# Side-chain changes in a minibinder against a NIL domain-containing protein

The target was a NIL domain-containing protein.

Target sequence, which may be one domain of the protein: MRYEIRVEGHLSEALIEVFPELDHVTVPGQTLLFGYVVDEAHLYGLLARCQSLGLRILEMRQVPE

Starting minibinder, 89 residues: SISENIARFVDIGKKFKIIAEGDKDDPEFTVEVFRVDENGNETLALKAGGYTKEEIIEAAKKVDFTPSDLKIIENQIDIAISRVELLLQ

The predicted pose of the binder on its target:
């Protein structure tokens, strides 16, 4: 399952490296993280990383294959 | 939304697209269900608010969905609201 995670703000290169399995796009005021998520445990792990870093998730999108 | 406390989950399926939204300052969720045709065109079939998943699912039962489609939609709504709850933690 493919996911897109829209985070408020600009992520530094160091913060982007916390998500080495995801691609990213930076736009004004936001960062989009996206890629393939293998299962629910992987998804919750991504969310836990965001929360521990104090990132605010504005939107999460789930897309087939 | 312009609120700092709003989170949204979007489930893009082949037949249906579900958008769920919640706000830390508002206990009511909102859900939109779109029918998606073979060309990817989206048509709004339901826009509902509710304090519980059950209230929103009951609203979906009032729309003219087939029984098999309704089963799919109920599951997608349940998941989408659970995701929004996690995002708002």
């Amino acid at each position: 399952m493919r996911y897109e995670i829209r985070v408020e703000g600009h992520l530094s290169e160091a913060l982007i490296e916390v998500f080495p399995e995801l691609d990213h796009v930076t736009v004004p005021g936001q960062t989009l993280l996206f890629g393939y998520v293998v299962d629910e445990a992987h998804l919750y792990g991504l969310l836990a990383r965001c929360q521990s870093l104090g990132l605010r998730i504005l939107e999460m999108r789930q897309v087939p294959e | 939304s312009i609120s700092e406390n709003i989170a949204r989950f979007v489930d893009i399926g082949k037949k249906f697209k579900i958008i769920a939204e919640g706000d830390k300052d508002d206990p009511e969720f909102t859900v939109e269900v779109f029918r998606v045709d073979e060309n990817g065109n989206e048509t709004l079939a339901l826009k509902a608010g509710g304090y519980t998943k059950e209230e929103i699912i009951e609203a979906a039962k009032k729309v003219d969905f087939t029984p098999s489609d309704l089963k799919i939609i109920e599951n997608q709504i349940d998941i989408a609201i659970s995701r929004v709850e996690l995002l708002l933690q």

Binding was never measured, and every structure and outcome described here is a computational prediction.

## Mutant 1: F9R and R83H

With F9R and R83H, the binder scored far below the starting design, which remained the working design. Originally, Phe9 on the binder's first strand lay against target Met60 and Gln62, while Arg83 on its second helix formed a salt bridge with target Glu40 and touched Leu43. The mutant could not be placed reliably, so its contacts were unknown. Putting a charge beside the methionine could have been costly, as could offering the glutamate a short, mostly neutral histidine.

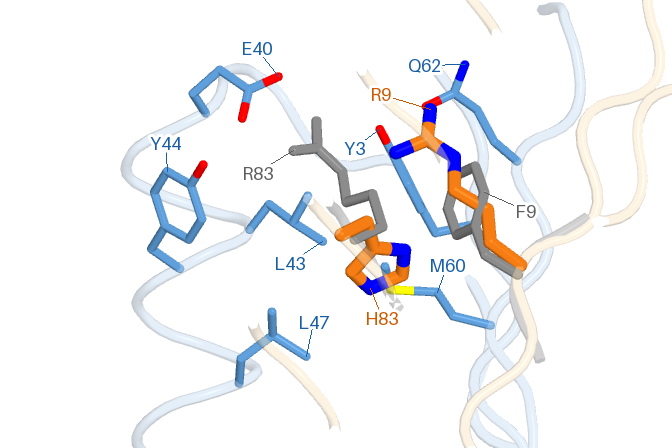
R83H and F9R laid onto the earlier pose, with old side chains in gray, new ones in orange and target residues, including Glu40, Leu43, Met60 and Gln62, in blue. Throughout, dashed lines are the polar contacts of just the one model drawn; only those that persist from model to model count as bonds in the text.

## Mutant 2: E4A, N5Q and L86F

The modelled interface deteriorated with E4A, N5Q and L86F. On the second helix, Phe86 reached target Leu47 as well as Tyr44, the leucine's partner, and binder Arg83 gained a hydrogen bond to Tyr44. Near the N-terminus, however, binder positions 4 and 6 both lost their backbone hydrogen bonds to target Arg56, which Gln5 only grazed, as Asn5 had. Those losses may have outweighed the gains on the helix.

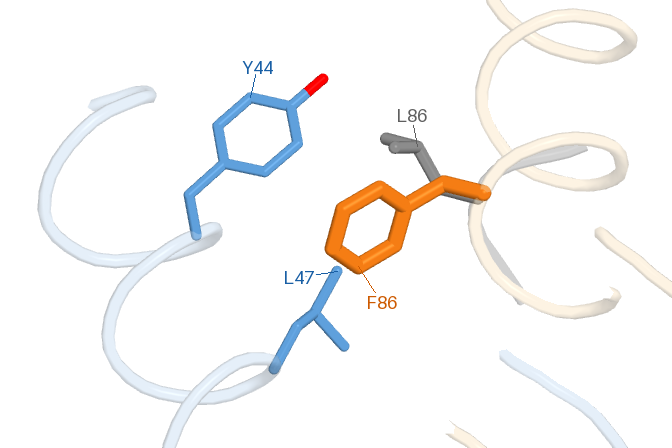
L86F beside target Tyr44 and Leu47.

## Mutant 3: D11Y and Y51K

D11Y and Y51K came out ahead in the prediction, and both entered the working design. On the first strand, Asp11 had hydrogen-bonded to target Gln62, whereas Tyr11 merely brushed it. Nearby, binder Phe9 picked up a contact with target Tyr3. Binder position 51, in a loop, had no lasting contact with the target before or after. The strand may have settled more favorably, but the contacts did not clearly explain the gain or show which change produced it.

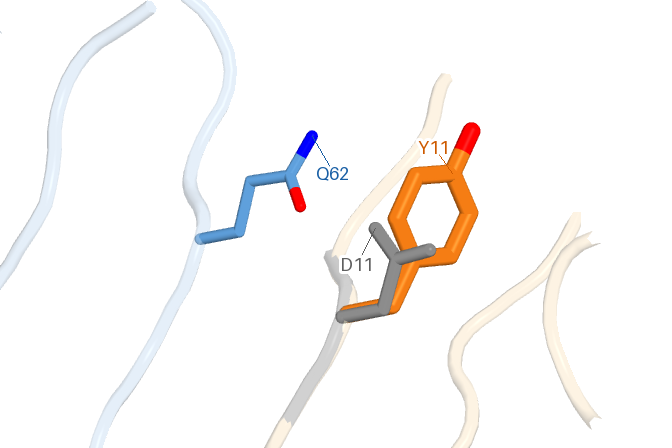
D11Y next to target Gln62.

## Mutant 4: E4W and I12W

Two tryptophans, E4W and I12W, made the design rank far worse. In the working design, the backbone of loop residue Glu4 bonded to target Arg56. Ile12, on the first strand, paired its backbone with target Gln62 and rested against Val63 and Pro64. No dependable arrangement emerged for the mutant. An indole at position 12 may have been too bulky to let the strands pair, although the other tryptophan could also have contributed.

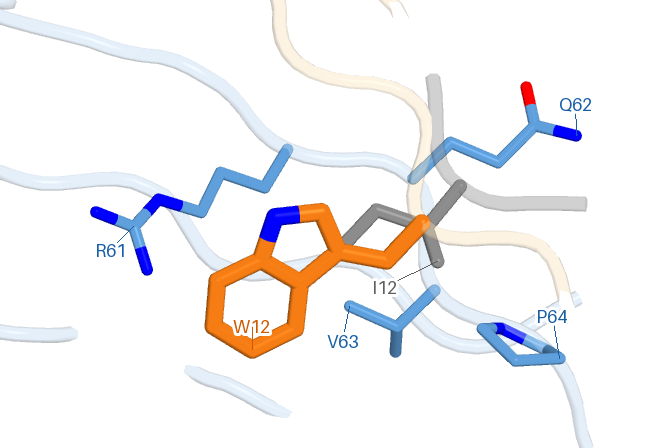
I12W with target Arg61, Gln62, Val63 and Pro64.

## Mutant 5: E4K and I12L

The mutant carrying E4K and I12L scored below the working design. Lys4 preserved the backbone hydrogen bond to target Arg56, and Leu12 still paired with target Gln62 and touched Val63, but the contact with Pro64 was gone. Leucine branches one carbon farther from the backbone than isoleucine, so the result suggested that shape mattered here as well as hydrophobicity.

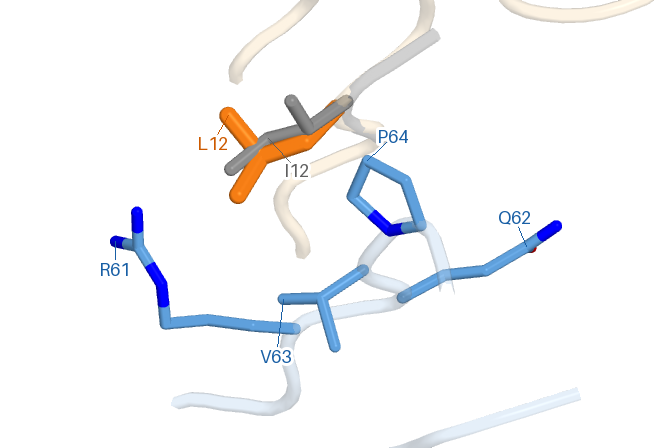
I12L alongside the target segment from Arg61 to Pro64.

## Mutant 6: I6L, L86K and L87V

Combining I6L, L86K and L87V left the binder far behind in the prediction. Before the changes, the backbone of Ile6 bonded to target Arg56, Leu86 covered target Tyr44 and Leu47, and Leu87 sat against target Ile57 and Met60. The mutant's position was too uncertain to read contacts from. A charge at 86 and a shorter side chain at 87 plausibly spoiled the nonpolar face that the second helix presented to the target.

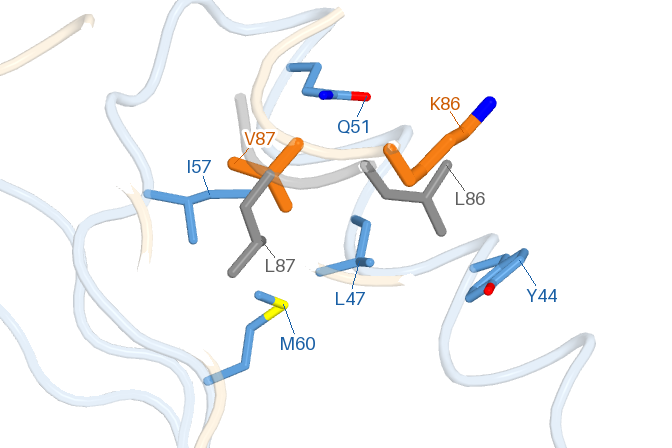
L87V and L86K among target Tyr44, Leu47, Gln51, Ile57 and Met60.

## Mutant 7: I72F and R83K

The modelled interface improved with I72F and R83K, both on the second helix, and the pair was carried forward. Lys83 kept the salt bridge to target Glu40 but gave up the arginine's contact with Leu43, and binder Phe9 lost its contact with target Tyr3. Neither isoleucine nor phenylalanine at 72 engaged the target steadily. Lysine was evidently enough for the charge pair, but no new contact accounted for the gain. An effect of Phe72 on the binder's own fold remained possible.

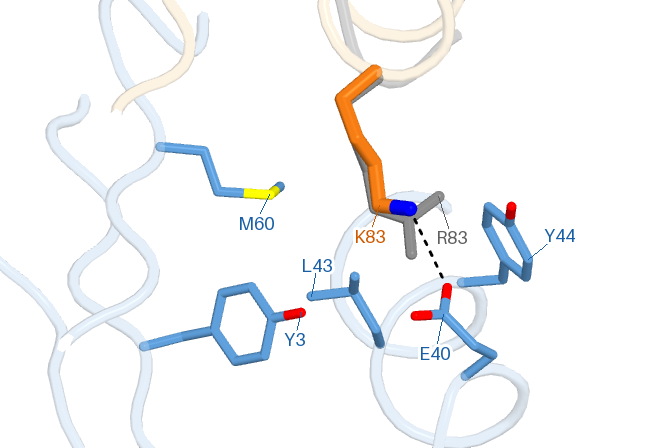
R83K with target Tyr3, Glu40, Leu43, Tyr44 and Met60.

## Mutant 8: R8Q and K83R

R8Q, together with the reversion K83R, ranked far worse than the new working design. On the first strand, Arg8 had made backbone hydrogen bonds with target Leu58 and Met60 while its side chain lay along Glu59 in a salt bridge. Lys83 had paired with target Glu40. The mutant gave no trustworthy complex. Because arginine at 83 had been compatible with a well-defined interface earlier, suspicion fell mainly on the loss of charge at position 8.

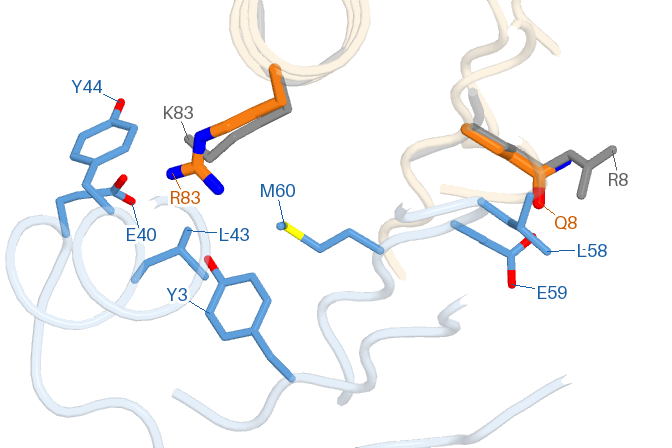
K83R and R8Q overlaid on the earlier pose, near target Glu40, Leu58, Glu59 and Met60.

## Mutant 9: R8Q and L87Q

Pairing R8Q with L87Q made the modelled interface deteriorate sharply, and the binder had no clear placement. Glutamine at 8 could not reproduce the arginine's salt bridge to target Glu59. At 87, it put a polar amide where leucine had met target Ile57 and Met60, whose side chains offer little to compensate for stripping water from an amide. Either change could have been responsible.

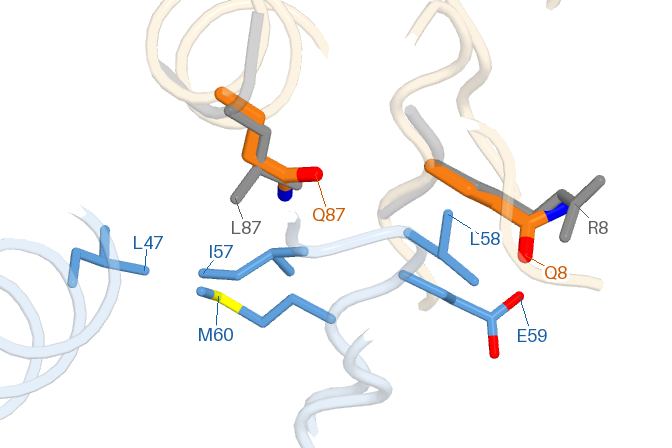
R8Q and L87Q superimposed on the earlier pose, with target Leu47 and Ile57 through Met60.

## Mutant 10: E4F and V10L

E4F with V10L scored far below the working design. Like the valine before it, Leu10 on the first strand paired with the backbone of target Met60 and Gln62 and lay against Glu59 and Arg61. Phe4 also retained the backbone bond to target Arg56. Elsewhere, binder Ile6 lost its bond to Arg56, and binder Lys17 was no longer close to target Arg61, which should have eased a repulsion. These differences hinted at a shifted strand but did not explain so large a drop.

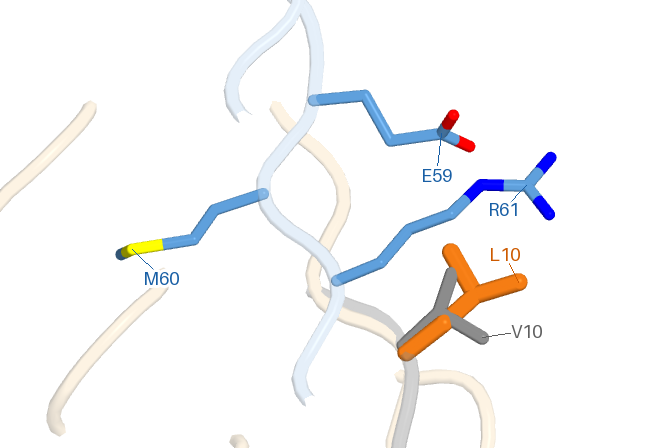
V10L against target Glu59, Met60 and Arg61.

## Mutant 11: E4N, L86P and L87N

The prediction put E4N, L86P and L87N far behind. Glu4 had bonded through its backbone to target Arg56, and the two leucines had covered target Tyr44, Ile57 and Met60. What replaced those contacts could not be determined. Proline lacks the amide hydrogen used in helical bonding, and asparagine is short and polar, so the end of the helix may have lost both its shape and its hydrophobic surface.

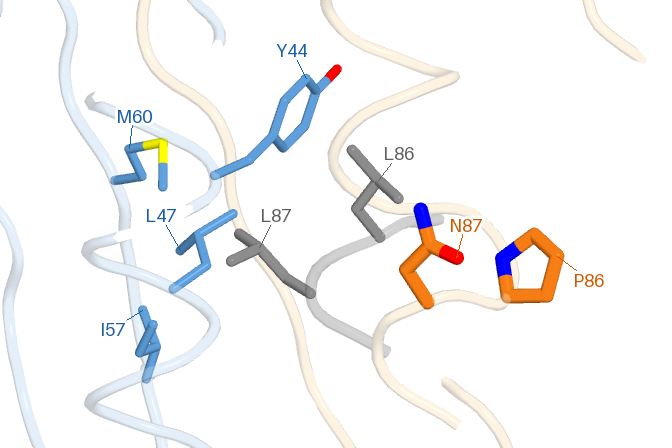
L87N and L86P laid onto the earlier pose beside target Tyr44, Leu47, Ile57 and Met60.

## Mutant 12: E4Y, F9L and L86W

With E4Y, F9L and L86W, the design ranked much worse and could not be docked with confidence. The changes involved three separate contacts: the Glu4 backbone with target Arg56, Phe9 with target Met60, and Leu86 with target Tyr44. Leucine may have covered the methionine less well than a ring did, or tryptophan may have crowded the tyrosine, but the effects could not be separated.

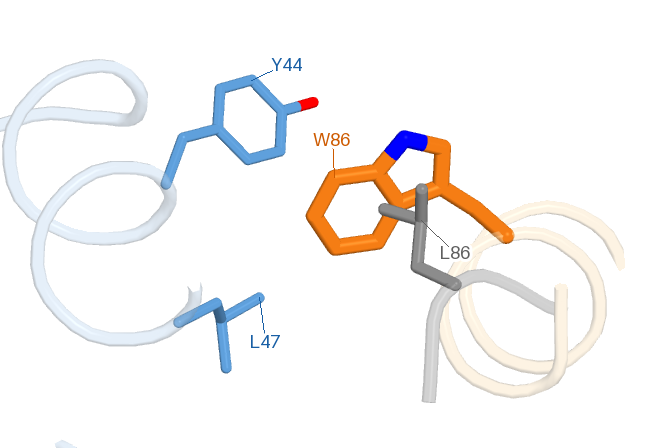
L86W near target Tyr44 and Leu47.

## Mutant 13: I12N and L86E

The modelled interaction got far weaker with I12N and L86E, and no reliable binding geometry remained. Ile12 had leaned on target Val63 and Pro64, and Leu86 on target Tyr44. Both changes therefore put polar groups at largely nonpolar contacts, where the cost of removing water from an amide or a carboxylate probably went unrepaid.

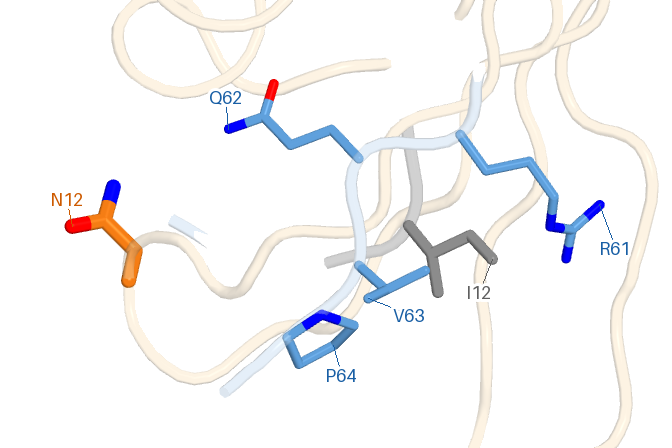
I12N overlaid on the earlier pose, with target Arg61 through Pro64.

## Mutant 14: I12T and L86I

I12T and L86I came out behind the working design. Thr12 maintained the backbone pairing with target Gln62 and the contact with Pro64 but lost Val63, while Ile86 met target Tyr44 as leucine had. This mirrored mutant 5, where Leu12 held Val63 and lost Pro64. Isoleucine seemed to have the shape to reach both, although neither mutant changed position 12 alone.

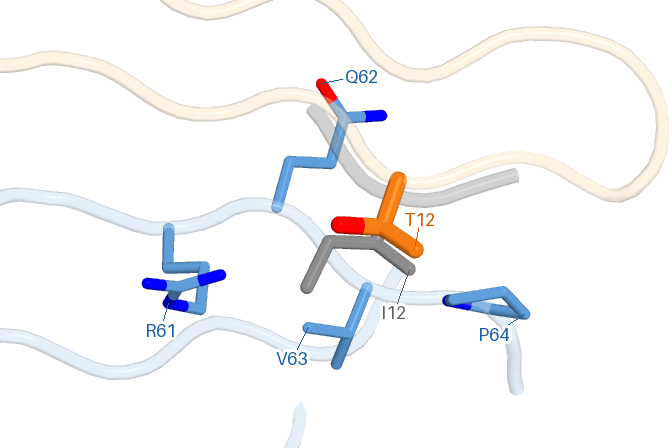
I12T beside target Arg61, Gln62, Val63 and Pro64.

## Mutant 15: S3E and L86A

After S3E and L86A, the modelled interface deteriorated greatly. Binder position 3, in the N-terminal loop, made only glancing contact with target Arg56 as either serine or glutamate. The clearer difference lay at 86, where leucine had rested on target Tyr44 and alanine only skimmed Tyr44 and Gln51. A methyl group was probably too small to cover the aromatic ring.

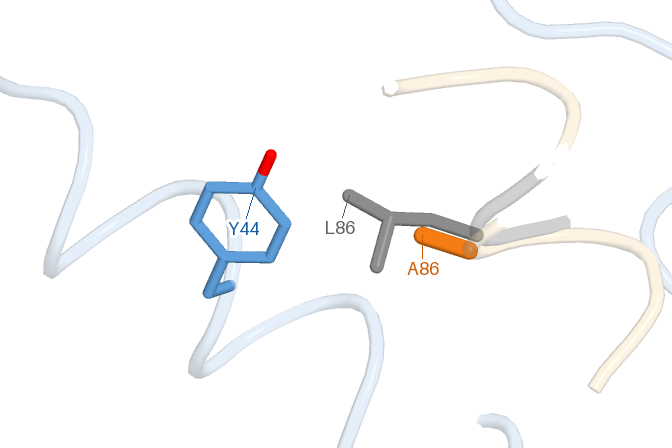
L86A opposite target Tyr44.

## Mutant 16: R8H and L87A

The combination of R8H and L87A scored far below the working design, with the binder's placement unresolved. Histidine, shorter and mostly uncharged, was unlikely to sustain the salt bridge from Arg8 to target Glu59, and alanine had little of the bulk that Leu87 set against target Ile57 and Met60. As in mutant 9, the loss could not be apportioned between the two positions.

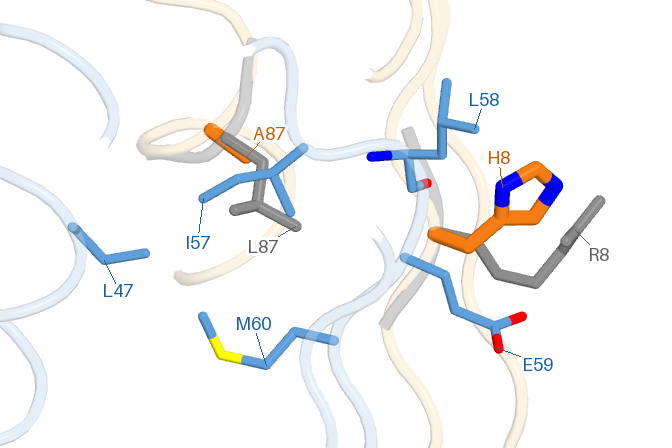
R8H and L87A superimposed on the earlier pose, near target Ile57, Glu59 and Met60.

## Mutant 17: E4K, I6P and D78N

The modelled interaction got stronger with E4K, I6P and D78N, and all three joined the working design. Pro6 retained the backbone hydrogen bond that isoleucine had made to target Arg56, whereas Lys4 lost the one made by Glu4 and only brushed that residue. Position 78, on the second helix, had no persistent target contact in either form. Proline may have stiffened the start of the first strand in a useful conformation, but the contacts alone did not explain the gain, and no single change could be credited.

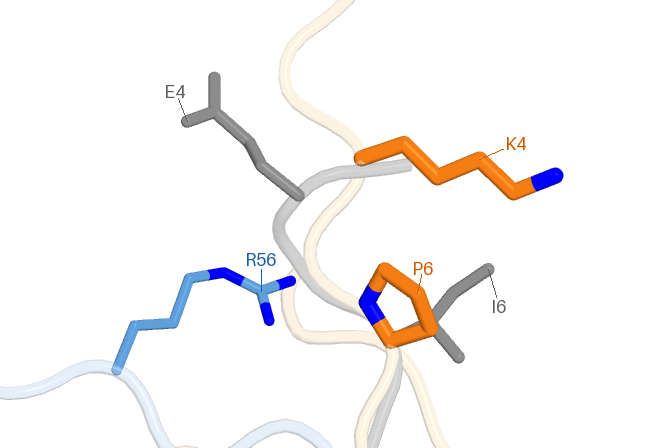
I6P and E4K with target Arg56.

## The final design and what the target favored

Mutant 17 was the best design overall. It carried E4K, I6P, D11Y, Y51K, I72F, D78N and R83K, ranked far better than the start, and had a confidently predicted interface.

Final sequence: SISKNPARFVYIGKKFKIIAEGDKDDPEFTVEVFRVDENGNETLALKAGGKTKEEIIEAAKKVDFTPSDLKFIENQINIAISKVELLLQ

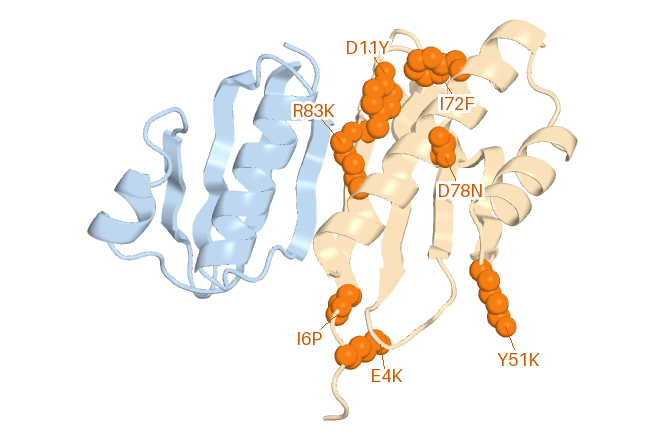
The whole final complex, with the target in pale blue, the binder in pale orange and side chains that differ from the start as orange spheres.

The predictions favored a binder whose first strand paired with the target's strand, using the backbones of Arg8, Val10 and Ile12 to bond with target Leu58, Met60 and Gln62. The preferred side chains were a long, positive one at 8 for target Glu59, an aromatic ring at 9 for Met60, a compact valine at 10 beside Glu59 and Arg61, and isoleucine at 12 across Val63 and Pro64. In the final complex, binder Asn5 and Pro6 also hydrogen-bonded to target Arg56, and binder Tyr11 lay against target Gln62.

On the second helix, the predictions favored a positive residue at 83 and leucines at 86 and 87. In the final design, Lys83 paired with target Glu40 and touched Leu43 and Met60, Leu86 covered target Tyr44 and made a backbone hydrogen bond to Gln51, and Leu87 met target Ile57.

Mutants fared worse when they removed the charge at 8 or 83, made 9, 12, 86 or 87 polar, or altered the size or branching of the hydrophobic residues at those four positions or at 10. Since changes always came in groups, each preference was an inference. The gains came in mutants that preserved this core and both salt bridges while varying the rim of the interface and positions away from it.